Mutating a minibinder against an archaeal OsmC family peroxiredoxin

The surface this minibinder covered on its target, an archaeal OsmC family peroxiredoxin, spanned two helical stretches and their neighboring loops. It mixed acidic side chains, several lysines and arginines, and a nonpolar patch of proline and leucine.

Target sequence: MEGKVEWTGATTLSGINSDGGRISLDWENGPSPMQVVLQCAGACSLIDLIEGVKGREVRSAYVELTSERAEDFPKVFTKIHMSYHLDTDAPLALLTRLAEKSHEKYCSVGNMIRSTAAITWSIHT

Starting binder, 83 residues: GVHPADIGLPPEEQERRRDLRRAQRQVARLERQIRRLARQLAELGLSERAVIREAYQNPDGLEAIRELRRLVRRLRRERRAAQ

Computed backbone of the complex, before any changes:
């Protein structure tokens, strides 16, 4: 996995991956690097839920993220809570098992962050 | 064996796909039991759809099944006592 991040003037950055995917950052106006990390943690596990309910009707899905950071540098995340909201025919027991497996094993982003942050989650249908 | 939909994927992705299918199968078995019990409760006067909806809100599928089994037994006793 390879990528490049360029300063594009003022407070803005542009990232490009070797596969051509792009991301824009702005360290003053957002999204900041830490905001993007938080979004990626939520996205990684939400993807696991969406893929795990394949074959069921899912009318909407999102995750609300709240977090805490250390007071002093480095101001790493110390807590992240993920509130999943799905409008779906899938039983909550399925979503619960999928979230458990995602957080235990398949969410690589979340597992990187867990060395310094407590990650919790809840599911709302 | 390798599931047909997984042919050509990296081994770690194949394992992830197998785990997802396992979770779906395990819950599918619980769903069949819930739906069977909901039909029994419908014969006893409840709404089948409402029973299923309520059971699907329980994060613990086995507990949902236990609750429904208790309800079936209770309502059958009440019907017999009223005869």
């Amino acid at each position: 996995m390879e990528g490049k991040v360029e300063w594009t003037g003022a407070t803005t950055l542009s990232g490009i991956n070797s596969d051509g995917g792009r991301i824009s950052l702005d360290w003053e106006n957002g999204p900041s690097p830490m905001q993007v990390v938080l979004q990626c943690a939520g996205a990684c596990s939400l993807i696991d839920l969406i893929e795990g309910v394949k074959g069921r009707e899912v009318r909407s899905a999102y995750v609300e993220l709240t977090s805490e950071r250390a007071e002093d540098f480095p101001k790493v995340f110390t807590k992240i809570h993920m509130s999943y909201h799905l409008d779906t025919d899938a039983p909550l027991a399925l979503l619960t098992r999928l979230a458990e497996k995602s957080h235990e094993k398949y969410c690589s982003v979340g597992n990187m962050i867990r060395s310094t942050a407590a990650i919790t989650w809840s599911i709302h249908t | 064996g390798v599931h047909p939909a997984d042919i050509g994927l990296p081994p770690e992705e194949q394992e992830r796909r197998r785990d997802l299918r396992r979770a779906q199968r395990q819950v599918a078995r619980l769903e069949r039991q819930i739906r069977r019990l909901a039909r029994q409760l419908a014969e006893l006067g409840l709404s089948e759809r409402a029973v299923i909806r309520e059971a699907y809100q329980n994060p613990d599928g086995l507990e949902a099944i236990r609750e429904l089994r208790r309800l079936v037994r209770r309502l059958r006793r009440e019907r017999r006592a009223a005869q």

The binder's first helix made most of the contacts, running from target Glu51 and Tyr106 to target Arg56 and Pro91. Its second helix and the following loop met the target around Leu92. All structures here were modeled, so every effect on binding is a prediction rather than a measurement. Each mutant was compared with its parent, the best design up to that point.

The first mutant changed binder Gln26 to Asp and Val27 to Thr, and predicted affinity rose sharply. Asp26 turned a hydrogen bond with target Arg97 into a salt bridge. Thr27 lay against target Pro91 and Leu94, where valine had touched Leu94 and Arg97. Either mutation could have driven the gain, and both were carried forward.

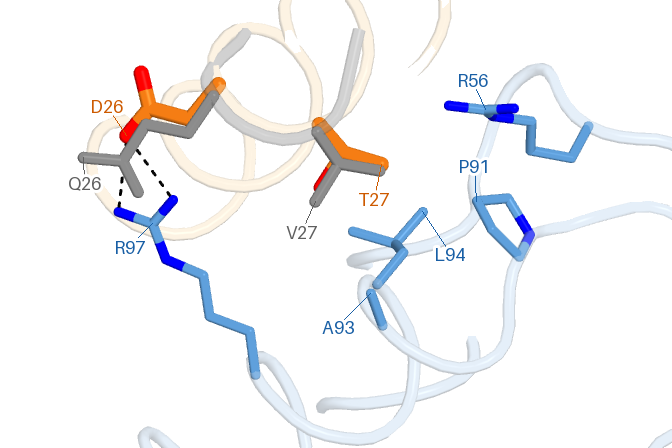
Gln26 to Asp and Val27 to Thr, with old side chains gray, new ones orange, and target residues including Pro91, Leu94 and Arg97 blue. Each close-up shows one of several predicted models, with close polar atoms joined by dashes; the description keeps to bonds found in a majority of the models.

Changing binder Leu30 to Glu was predicted to boost binding. Leucine had made no lasting contact, whereas glutamate formed a salt bridge with target Arg97, which also gained a hydrogen bond from binder Thr27. Giving an idle position a partner probably helped, and Glu30 joined the parent.

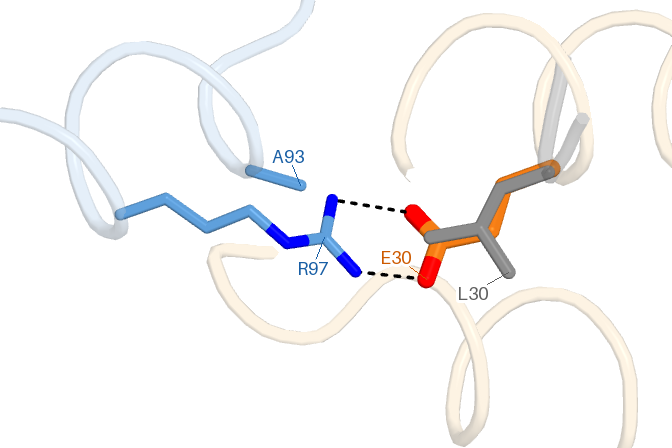
Leu30 to Glu beside target Ala93 and Arg97.

With binder Asp26 to Gly, predicted affinity fell. In this parent Asp26 only grazed target Arg97, as did glycine, but binder Ala23 lost its packing against that arginine. Flexible glycine may have loosened the first helix. Asp26 stayed.

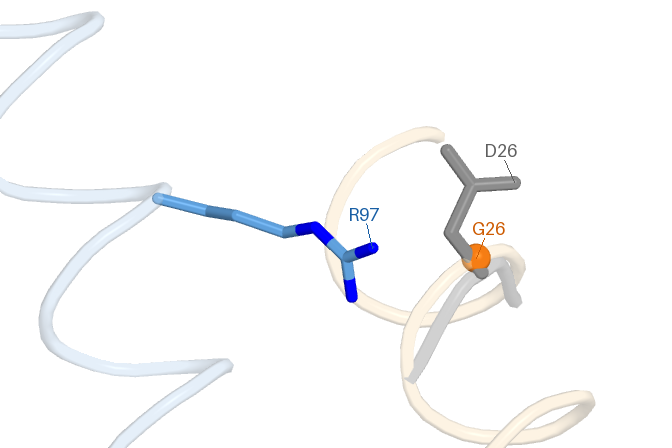
Asp26 to Gly near target Arg97.

The binder's Gln24 to Asn mutant came out ahead in the prediction. Both amides touched target Leu94 and hydrogen bonded to Arg56 and the backbone of Gly52 and Lys54, but asparagine added a backbone hydrogen bond with Arg56. Elsewhere, binder Arg17 gained a salt bridge to target Glu51, while binder Leu20 and Ala23 reached target Leu98 and Lys101, respectively. The shorter side chain may have let the helix settle closer. Asn24 was kept.

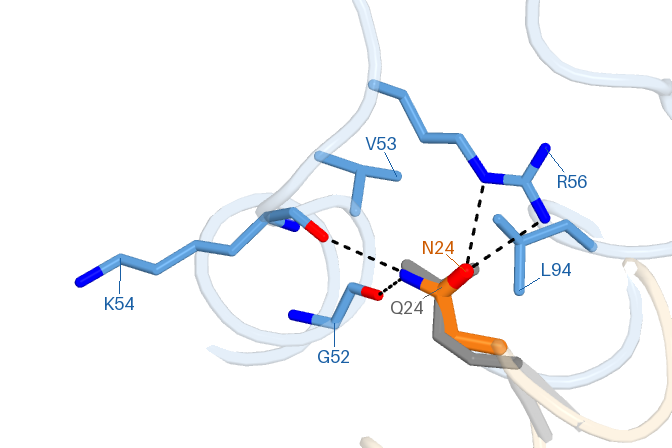
Gln24 to Asn with target Gly52, Lys54, Arg56 and Leu94.

In the binder's loop, Pro59 to Ile left predicted affinity about the same. Both nonpolar residues rested on target Leu92 and Thr96, and the parent kept its proline.

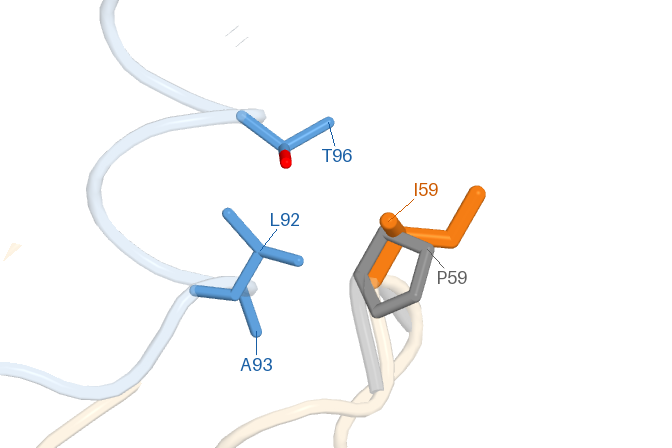
Pro59 to Ile beside target Leu92, Ala93 and Thr96.

Binder Thr27 to Asp was predicted to diminish binding greatly. Aspartate made salt bridges with target Arg56 and Arg97 and a hydrogen bond to the Leu94 backbone, but gave up threonine's packing on Pro91. Stripping water from a charge beside this nonpolar patch may have cost more than the new bonds repaid. Thr27 remained.

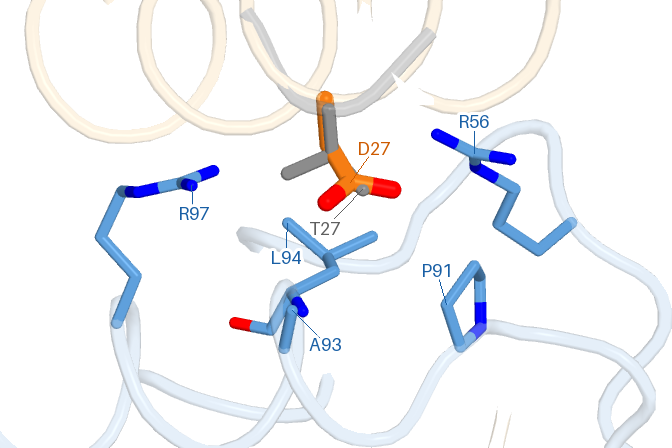
Thr27 to Asp among target Arg56, Pro91, Leu94 and Arg97.

Mutating binder Pro59 to Trp put the design behind in the prediction. Tryptophan sat on target Pro91 and Ala93 instead of Leu92 and Thr96, and binder Ala23, Asn24 and Thr27 all lost contacts. The bulky ring apparently shifted the binder, and it was not kept.

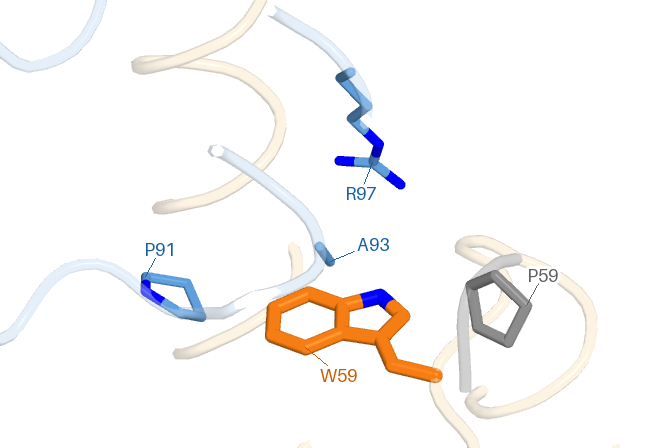
Pro59 to Trp near target Pro91, Ala93 and Arg97, with the old binder overlaid on the new pose.

Predicted affinity fell when binder Leu20 changed to Asn. Leucine had nestled against target Asp48, Leu98 and Tyr106, while polar asparagine touched only Gly52. Salt bridges from binder Arg16 and Arg17 to target Glu51, and from binder Asp19 to target Lys101, also disappeared. Leu20 seemed to anchor this stretch of helix, and it stayed.

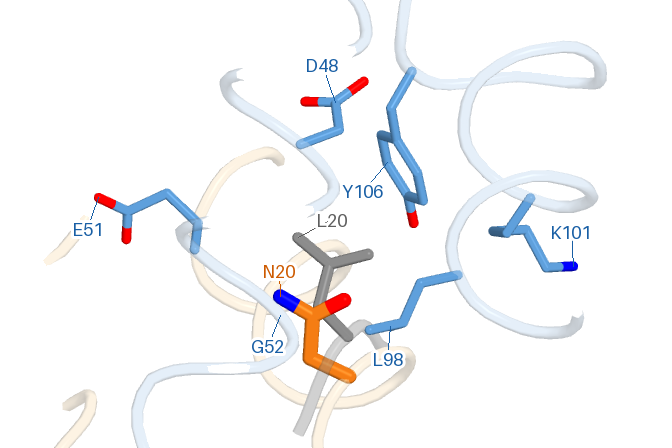
Leu20 to Asn with target Asp48, Gly52, Leu98 and Tyr106.

Gly61 to Leu, in the binder's third helix, came out level in the prediction. Glycine had only brushed target Ala93, and leucine leaned on both Pro91 and Ala93. Binder Ala23 lost touch with target Arg97, perhaps offsetting that gain. The parent was unchanged.

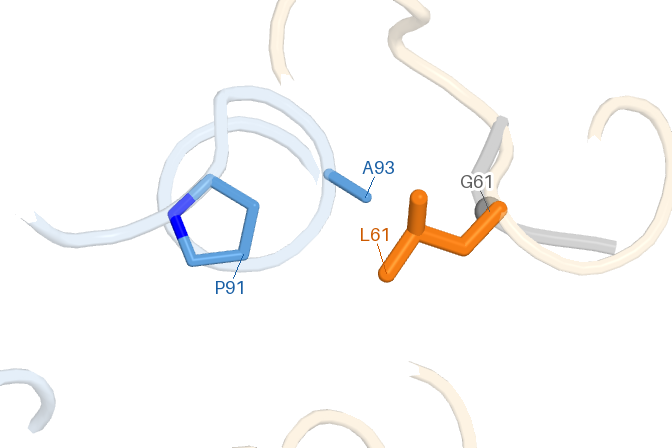
Gly61 to Leu beside target Pro91 and Ala93.

Together, binder Glu30 to Tyr and Pro59 to Val were predicted to diminish binding. Tyrosine found no stable partner, and target Arg97 lost its salt bridge to position 30 along with its contacts to binder Ala23 and Thr27. Valine preserved proline's packing on target Leu92 and Thr96. This pointed toward position 30, though neither mutation was tested alone. Both were dropped.

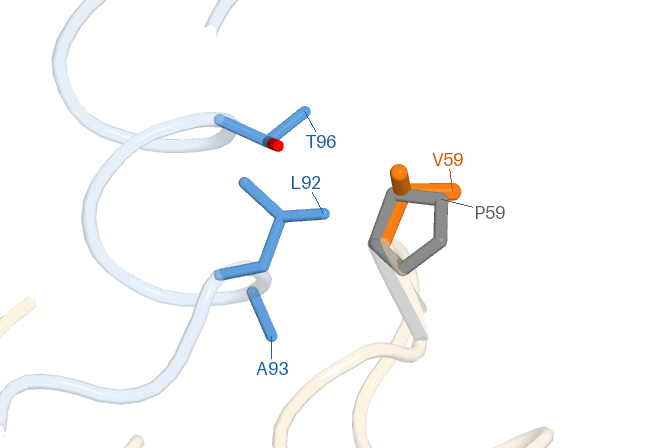
Pro59 to Val near target Leu92, Ala93 and Thr96.

Binder Ala23 to Thr made little difference to predicted binding. Threonine kept alanine's contacts with target Arg97 and Lys101 and added Leu98. However, binder Leu20 let go of target Leu98, and binder Thr27 of target Pro91, suggesting an even trade. Ala23 was retained.

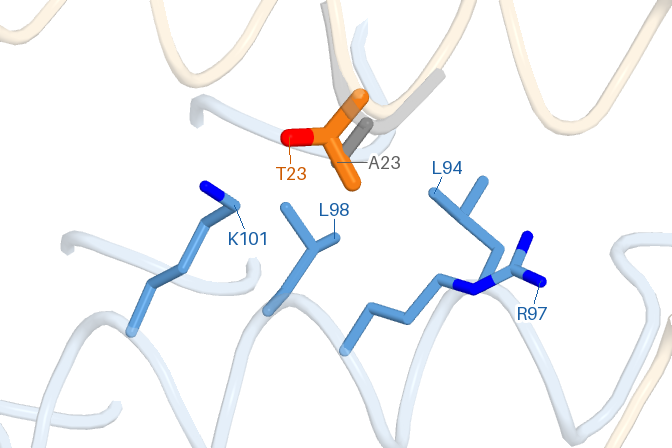
Ala23 to Thr with target Arg97, Leu98 and Lys101.

Predicted affinity held steady with binder Glu30 to Trp. The salt bridge to target Arg97 vanished, but unlike tyrosine, tryptophan reached target Pro91. That nonpolar contact may have made up for the lost charge pair. The parent kept Glu30.

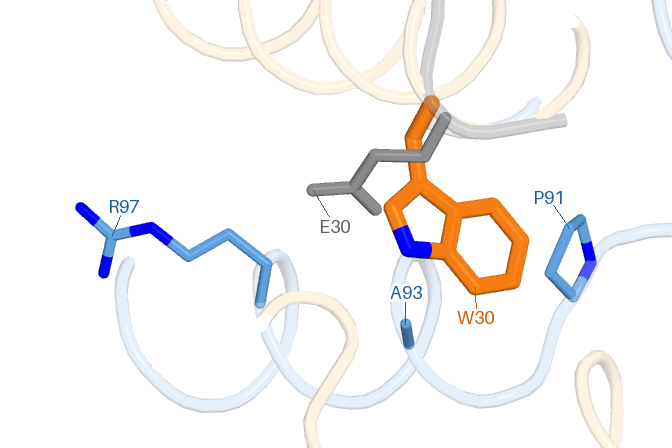
Glu30 to Trp near target Pro91, Ala93 and Arg97.

A mutant combining binder Thr27 to Tyr and Ala28 to Asp came out far behind in the prediction. Tyrosine covered target Pro91, Ala93 and Leu94 but lacked threonine's hydrogen bond to Arg97. Asp28 formed a salt bridge with target Arg56, which alanine had hardly reached, while binder Arg16, Ala23 and Asn24 lost contacts. The ring may have crowded the helix, but the mutations' effects could not be separated. Neither was kept.

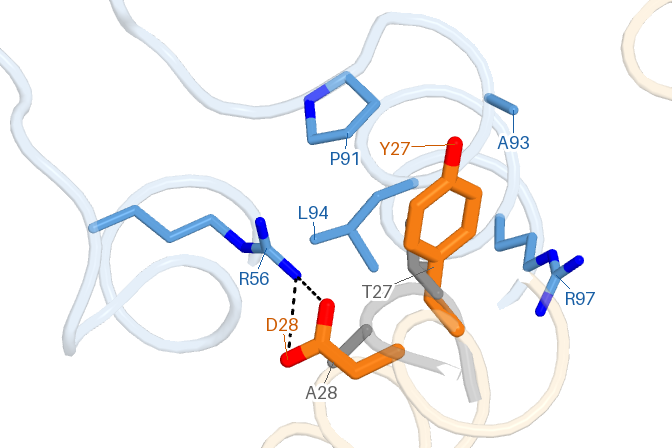
Thr27 to Tyr and Ala28 to Asp with target Arg56, Pro91, Leu94 and Arg97.

On the binder's second helix, Tyr56 to Arg scarcely moved predicted affinity. Arginine retained the packing on target Pro91 and the backbone-to-backbone hydrogen bond with Leu92, a bond that needs no particular side chain. An added hydrogen bond to the backbone of target Asp89 brought no clear benefit, so Tyr56 stayed.

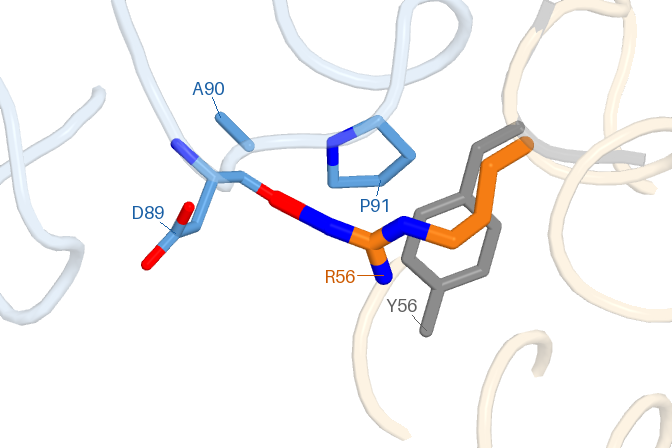
Binder Tyr56 to Arg beside target Asp89, Ala90 and Pro91.

Pairing binder Asp19 to Glu with Tyr56 to Phe produced a predicted tie with the parent. Glu19 kept the salt bridge to target Lys101 and still touched Tyr106, though without aspartate's hydrogen bond. Phenylalanine reproduced tyrosine's contacts with target Pro91 and Leu92. Neither conservative mutation was carried forward.

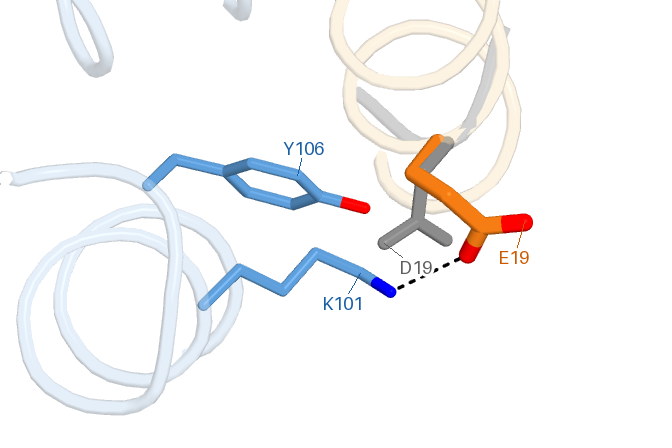
Asp19 to Glu with target Lys101 and Tyr106.

Binder Asp19 to Trp was predicted to leave binding much as it was. The ring lay against target Lys101 and Tyr106 without aspartate's salt bridge or hydrogen bond, so its broad surface may have substituted for them. Asp19 remained.

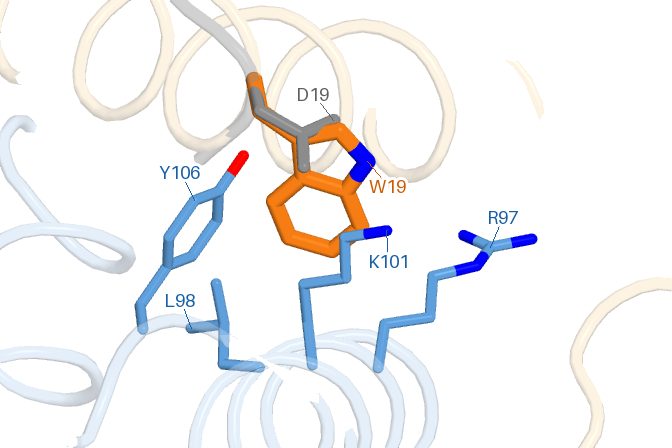
Asp19 to Trp near target Leu98, Lys101 and Tyr106.

With binder Glu31 to Leu, predicted affinity fell steeply. Leucine still touched target Pro91, but target Arg56 lost both its salt bridge and its backbone hydrogen bond with binder Asn24. Packing alone apparently could not replace the charge, and Glu31 stayed.

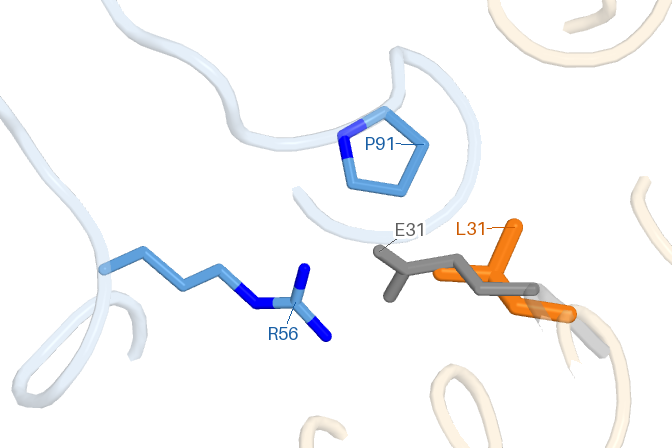
Glu31 to Leu beside target Arg56 and Pro91.

Changing binder Leu20 to Gly was predicted to diminish binding severely. Glycine held none of leucine's contacts with target Asp48, Leu98 and Tyr106, and the same salt bridges to target Glu51 and Lys101 broke as with asparagine. Lost packing and a floppier helix probably both contributed. The parent kept Leu20.

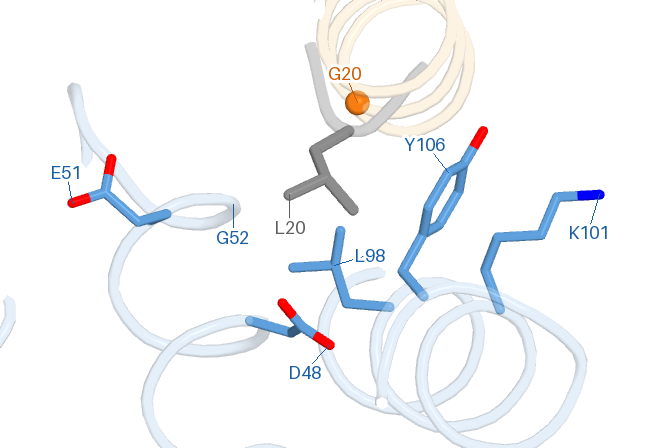
Leu20 to Gly with target Asp48, Glu51, Leu98, Lys101 and Tyr106.

The best design overall carried Gln24 to Asn, Gln26 to Asp, Val27 to Thr and Leu30 to Glu. It came out far ahead of the start in the prediction, with a confidently modeled interface.

Final binder: GVHPADIGLPPEEQERRRDLRRANRDTAREERQIRRLARQLAELGLSERAVIREAYQNPDGLEAIRELRRLVRRLRRERRAAQ

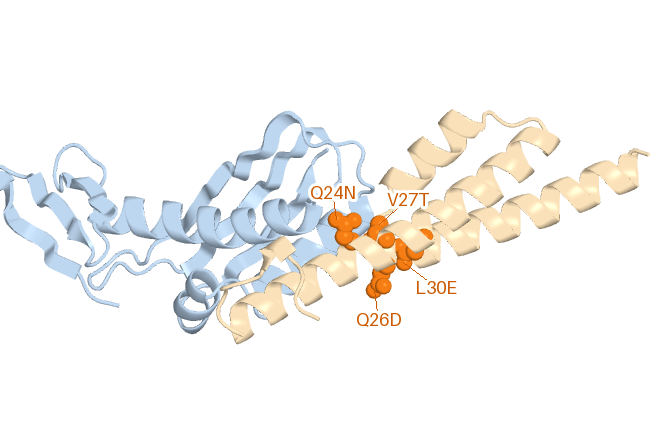
The final complex, with the target pale blue, the binder pale orange, and side chains that differ from the start as orange spheres.

Against this target, the predictions favor a first helix with a nonpolar anchor among well-placed polar groups. Binder position 20 did best with leucine against target Leu98 and Tyr106, alongside binder Arg16 and Arg17 paired with target Glu51. Position 24 favored a short amide facing the target backbone at Gly52 and Lys54, and position 31 an acid for target Arg56. Around target Arg97, the favored set was binder Asp26, a small, uncharged Thr27, and Glu30, although tryptophan served about as well at 30.

Binder positions 19, 23, 56 and 61 tolerated the mutations tried, and 59 accepted isoleucine. The predictions argue against glycine at 20 or 26, asparagine at 20, removing the acid at 31, tryptophan at 59, and aspartate or possibly a large ring at 27. New salt bridges did not guarantee better predicted binding, particularly when existing contacts were lost along the way.